# Mutating a nanobody against a Kosmotoga anti-sigma-factor antagonist

Target, an anti-sigma-factor antagonist from Kosmotoga: MIKELVIDQDRFTASSCSELLSTIEKLTDFDILALNMKNVQLIDSSGVATLLILRRKLEFKGKRLVILSPTPNVKRVFMIMGINKVLEIVDNLSEVSDNREKK

Starting nanobody, numbered sequentially: QVKLQQSGGGLVQPGGSLRLSCAASESNFTFMMYGWYRQAPGNQRELVATIYNNDDTLYADSVKGRFTISRDNAKNTVYLQMNNLEPGDTAVYYCNLWAFPRYTPLEYYWGQGTQVTVSS

Structure prediction before any mutation:
Amino acid sequence: MIKELVIDQDRFTASSCSELLSTIEKLTDFDILALNMKNVQLIDSSGVATLLILRRKLEFKGKRLVILSPTPNVKRVFMIMGINKVLEIVDNLSEVSDNREKK
Amino acid sequence: QVKLQQSGGGLVQPGGSLRLSCAASESNFTFMMYGWYRQAPGNQRELVATIYNNDDTLYADSVKGRFTISRDNAKNTVYLQMNNLEPGDTAVYYCNLWAFPRYTPLEYYWGQGTQVTVSS
């Protein structure tokens, strides 16, 4: 079951992160969290670190994190920082397969 | 390129203790997240403990209160102290590192694995 959460802020930085983590902690009944980042124009190193931490938090619960629809600017940051090697990044939900890899 | 060298496994009785070590060849990172994973025969690899940044830690529920992850920055080494071991803890344990060097991109590494056997 895929749960989509839209990030409504144009900047995903340290101040965004605690609110996001609190919101996600309350979510139930999903196997895959899709963070829709279509509105995010800027991400800094603190924002990236938060995504990595979130991936590990979900992994402890047997759940997957997917980054959905990042903007060109955010995609460029992801590629430069190499986080596409450890985060699943897609342009649309049809690219997500269920129960692939079991972790 | 960083290399992760593991040591410290072995055979132990139920209720016993072991300390696993994972030494990194370098430590000049702006962000680092170590993890200990384990894999028993026939099972998928399971994350059991993570330490990152300012020594913040997370644990799987199955090991909370029994396992402690820590690190020694002077030795570039992360540890997993495993107390009150149970037969269900028998597995190959792997350390893992996700790190940003001073000059991006992200690097990720796995140790070679070490066997922990808790005999009944």

All structures and binding changes described here were computed, not measured.

## Design 1: M33I/Y108D

For M33I/Y108D, the model expected binding to rise. In the nanobody's CDR1, Met33 had touched target Leu52, Ile53 and Arg56, whereas Ile33 touched only Leu52. In CDR3, Tyr108 had rested on target Lys85; Asp108 met Val86 instead. Lys85 gained a salt bridge to nanobody Glu107 and a hydrogen bond to the backbone of nanobody Leu106. These polar links may explain the gain, though neither mutation was tested alone. This design became the running best.

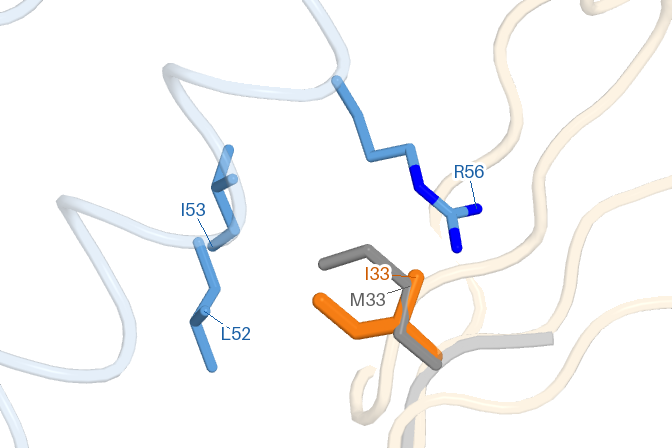
M33I beside target Leu52, Ile53 and Arg56, with the old side chain gray, the new one orange and target residues blue. These views use one predicted model apiece and draw its polar contacts as dashes; the text goes by what most predictions agree on, which may be fewer bonds.

## Design 2: T50N/L106F

The predicted verdict on T50N/L106F was severely detrimental. In CDR2, Thr50 had hydrogen-bonded to target Arg56 and touched Phe60. In CDR3, Leu106 had nestled against target Leu52 and Val86 while its backbone bonded to Met81 and Lys85. The model could not place the variant reliably, and either enlarged side chain might have been responsible.

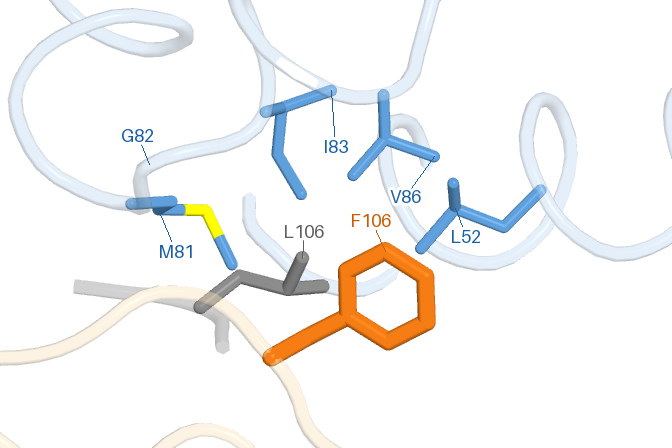
L106F with target Leu52, Met81, Gly82, Ile83 and Val86.

## Design 3: T50N/F100Y

T50N/F100Y was read as a large loss for predicted binding, again without a dependable structure. Besides replacing the threonine that bonded to target Arg56, it added a hydroxyl to CDR3's Phe100, which had lain against nonpolar target Met81 and Ile83. The recurrence cast suspicion on T50N without isolating it.

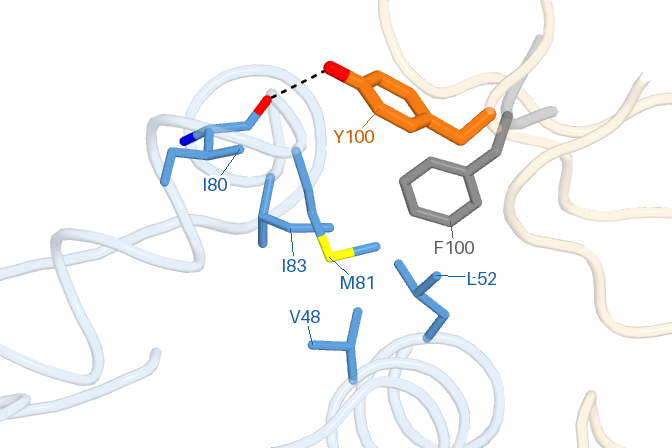
F100Y with target Val48, Leu52, Ile80, Met81 and Ile83.

## Design 4: F100S

With F100S, computed binding went sharply down, and no reliable binding mode emerged. Small, polar serine could hardly cover target Met81 and Ile83 as the phenyl ring had, suggesting that this position needed a substantial hydrophobic side chain.

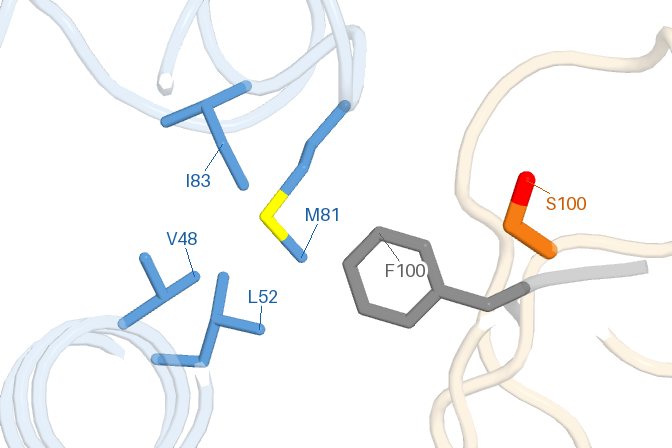
F100S with target Val48, Leu52, Met81 and Ile83.

## Design 5: L106Y

For L106Y, the model expected binding to fall steeply and could not settle on a complex. Leucine had fitted against target Leu52 and Val86 beside two backbone hydrogen bonds. A longer, rigid ring probably could not occupy that space while preserving them.

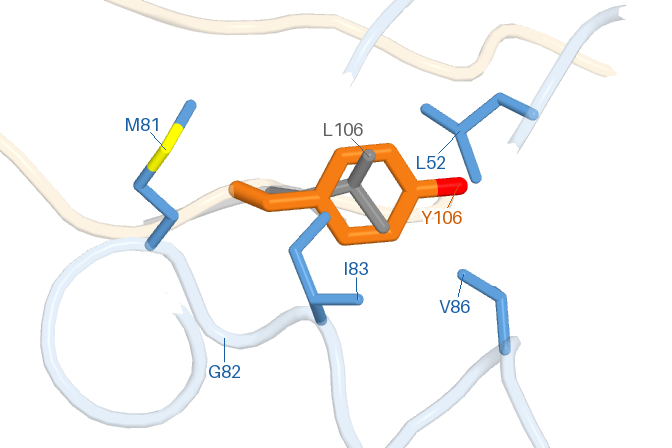
L106Y with target Leu52, Met81, Gly82, Ile83 and Val86.

## Design 6: L58D

The L58D variant was predicted to be beneficial. In CDR2, Leu58 had leaned on target Lys57 and Phe60. Aspartate kept the Phe60 contact and formed a salt bridge with Lys57, so the gain likely came from giving the lysine an opposite charge. The mutation joined the running best.

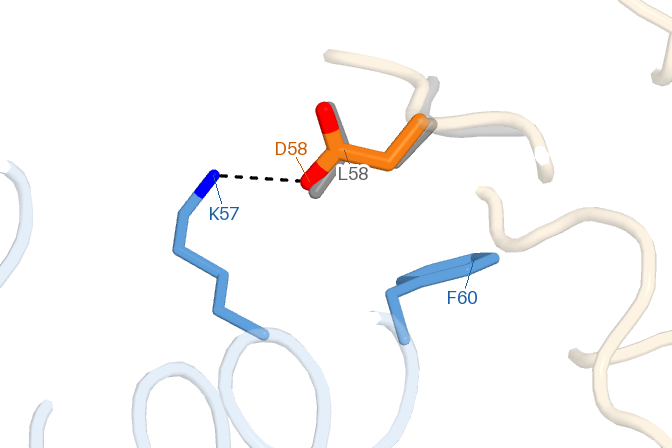
L58D with target Lys57 and Phe60.

## Design 7: W98V

In the model's view, W98V was a loss for binding. CDR3's Trp98 had spanned target Leu52, Arg55, Arg56 and Val86; valine reached only Leu52. The backbone bond from nanobody Leu106 to target Lys85 also disappeared. Nanobody Phe31 and Phe100 gained contacts, but these apparently could not replace the broad indole surface.

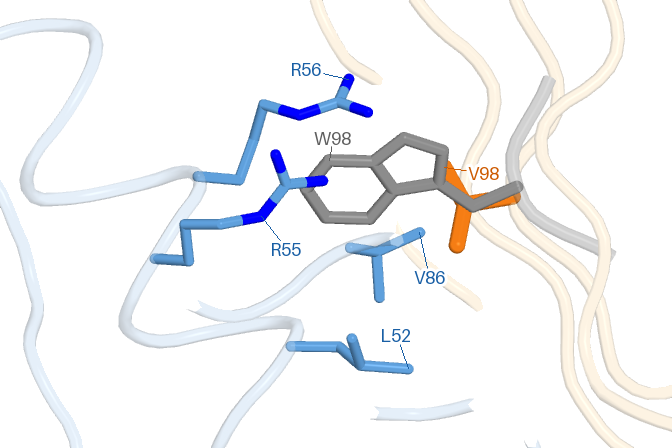
W98V with target Leu52, Arg55, Arg56 and Val86.

## Design 8: P101S/R102S

With P101S/R102S, predicted binding went up. Neither CDR3 position touched the target consistently, before or after. Nearby, nanobody Phe100 exchanged target Ile83 for Ser45 and Leu52, and nanobody Leu106 gained target Gly82. The serines may have let the loop settle differently, although their separate roles were unresolved. Both were carried forward in the running best.

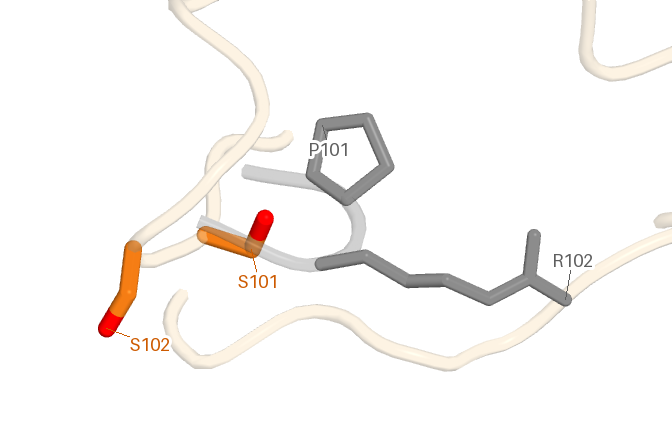
P101S/R102S, with the old nanobody laid onto the new pose and no target residue near enough to draw.

## Design 9: Y59L/L106P

For Y59L/L106P, the model expected a steep fall in binding. CDR2 position 59 merely grazed target Phe60 with either side chain. Leu106 had contacted target Leu52, Gly82, Ile83 and Val86, but proline kept only Ile83 and lost both backbone bonds. Proline lacks an amide hydrogen and constrains the chain, making it the likelier, though unproven, cause.

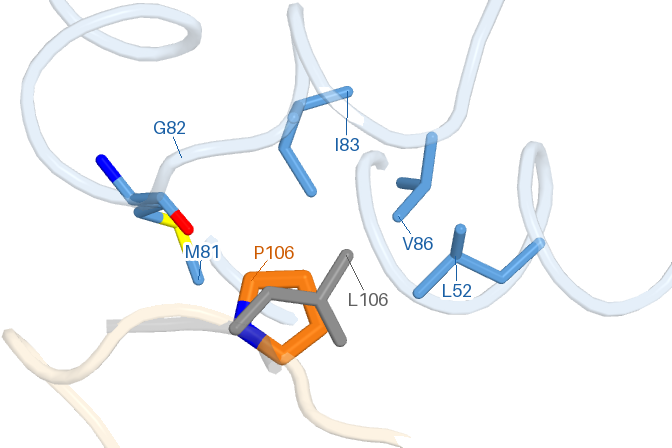
L106P with target Leu52, Met81, Gly82, Ile83 and Val86.

## Design 10: Y52W

The computed verdict on Y52W was detrimental. Both rings at this CDR2 position lay against target Ile53, Arg56 and Lys57. However, nanobody Ile33 lost target Leu52, and Arg56 switched a hydrogen bond from nanobody Thr50 to Tyr37. The larger ring seemed to disturb its neighbors without reaching new partners.

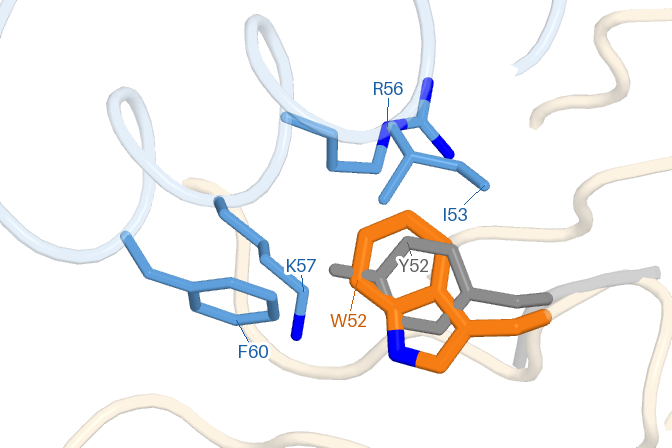
Y52W with target Ile53, Arg56, Lys57 and Phe60.

## Design 11: I33F/L106S

I33F/L106S registered as a major loss for predicted binding. Phe33 retained the contacts that Ile33 now made with target Leu52 and Ile53. Ser106 kept the backbone bond to target Met81 but none of leucine's packing, and the salt bridge from nanobody Glu107 to target Lys85 vanished. This pointed toward position 106 without clearing I33F.

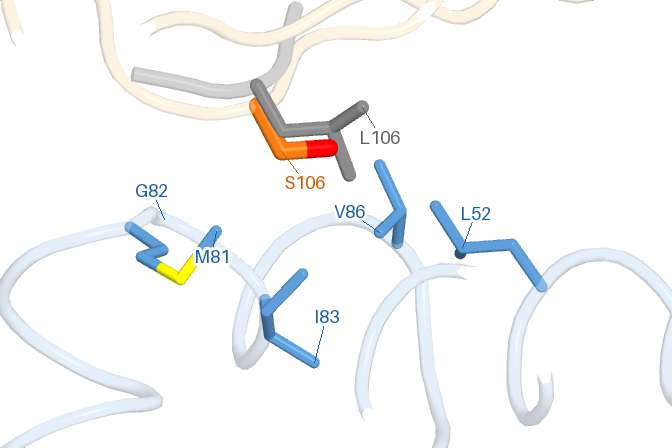
L106S with target Leu52, Met81, Gly82, Ile83 and Val86.

## Design 12: Y34N

With Y34N, modelled binding stayed about the same. Tyrosine and asparagine alike only brushed target Arg56, so this CDR1 side chain seemed to contribute little. The running best kept Tyr34.

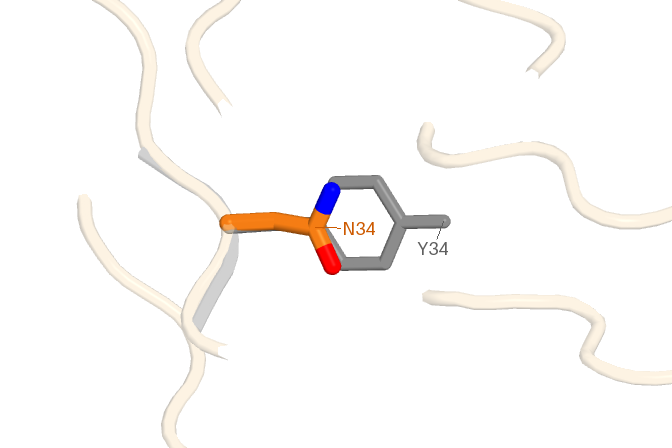
Y34N, with no target residue near enough to draw.

## Design 13: Y34L/Y52S

For Y34L/Y52S, the model expected binding to drop sharply. Position 34 remained marginal, while Ser52 held only target Ile53, giving up the ring's contacts with Arg56 and Lys57. CDR1 contacts also shifted toward target Ser45, Ser46 and Ala49. Given the tolerance of Y34N, losing Tyr52 was the more plausible cause.

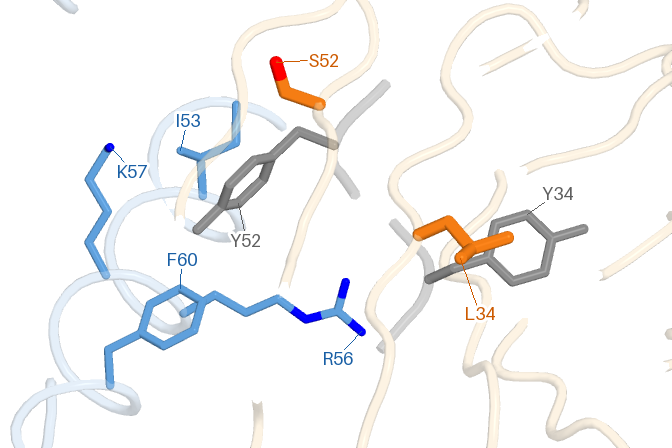
Y34L/Y52S with target Ile53, Arg56, Lys57 and Phe60.

## Design 14: Y34R/G35L

The Y34R/G35L variant was predicted to be highly detrimental. Arg34 made no lasting contact, while Leu35 pressed on target Arg56, which glycine had scarcely reached. Arg56 lost its contact with nanobody Leu47 and traded its hydrogen bond to Thr50 for one to Tyr37. Crowding by Leu35 could explain this, although the added positive charge might also have mattered.

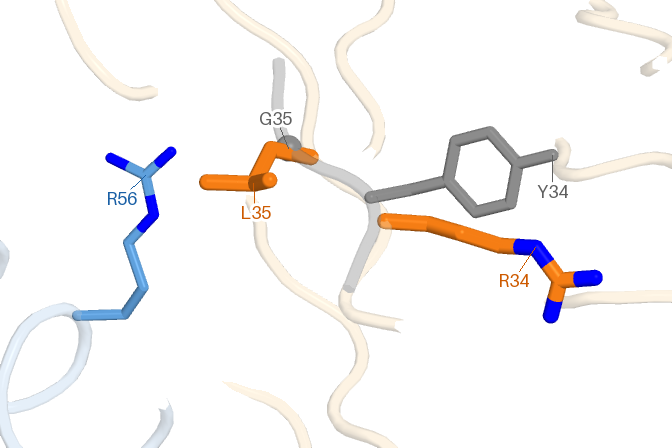
Y34R/G35L with target Arg56.

## Design 15: M32N/Y103S

In the model's view, M32N/Y103S was a non-event for binding. Neither position, in CDR1 and CDR3 respectively, engaged the target steadily in either form, which probably explained the tolerance. Nanobody Phe31 gained target Ile53, but the running best stood.

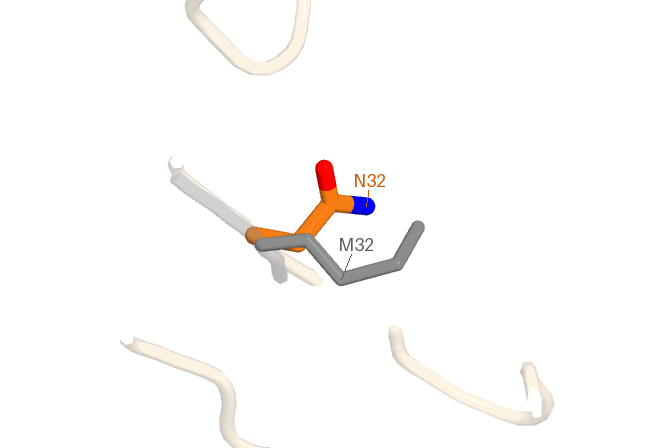
M32N, with no target residue near enough to draw.

## Design 16: I33L

With I33L, predicted binding was essentially unchanged. Leucine touched target Arg56 in place of Leu52 and Ile53, and the backbone of nanobody Tyr34 gained a hydrogen bond to Arg56. These changes may have offset each other. Ile33 was retained.

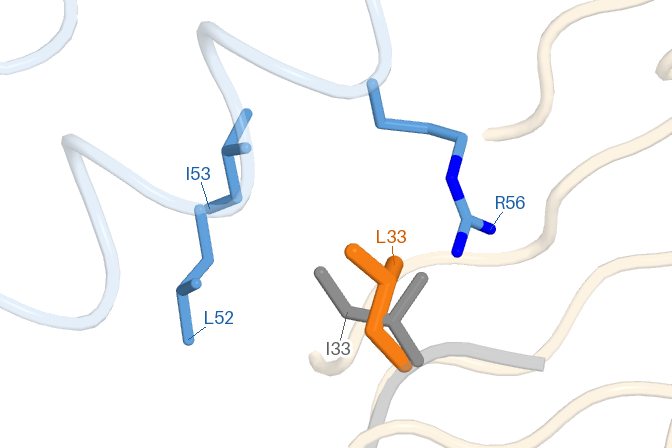
I33L with target Leu52, Ile53 and Arg56.

## What the target asks of a binder

The best overall was design 8, carrying M33I/L58D/P101S/R102S/Y108D. It was predicted to bind far better than the starting nanobody, with a confidently modelled interface.

Final sequence: QVKLQQSGGGLVQPGGSLRLSCAASESNFTFMIYGWYRQAPGNQRELVATIYNNDDTDYADSVKGRFTISRDNAKNTVYLQMNNLEPGDTAVYYCNLWAFSSYTPLEDYWGQGTQVTVSS

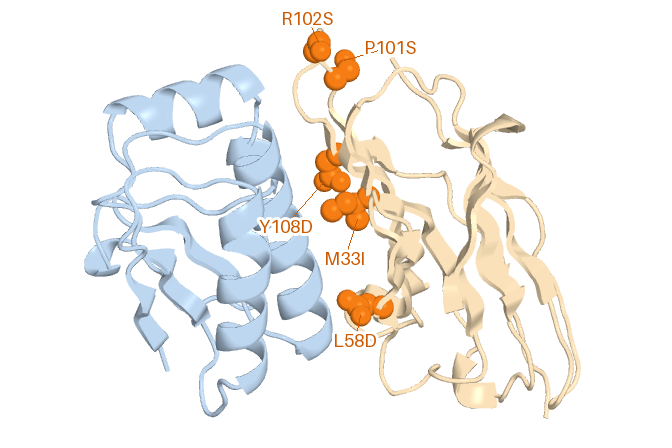
The final complex, with the target pale blue, the nanobody pale orange and the mutated side chains as orange spheres.

The predictions favored hydrophobic cover for the largely helical patch around target Leu52, Met81, Ile83 and Val86. On the nanobody, this meant a broad ring at Trp98, a nonpolar ring at Phe100, and Leu106 with its backbone free to bond to target Met81 and Lys85. Every design replacing Leu106 fared far worse, although only tyrosine was tested alone.

Target Arg56 was best served by hydrogen bonds from nanobody Thr50 and Asn96, with packing from Leu47, Tyr52 and Trp98. Acidic side chains suited the target's lysines, with nanobody Asp58 pairing with Lys57 and Glu107 with Lys85. Nanobody position 33 accepted isoleucine or leucine, and serines at 101 and 102 were favored together despite lacking steady contacts.

The predictions argued against shrinking nanobody Trp98 or Phe100, against replacing Leu106, and against enlarging Tyr52. From paired mutations, they more tentatively discouraged shrinking Tyr52, altering Thr50 or adding bulk at Gly35 beside target Arg56.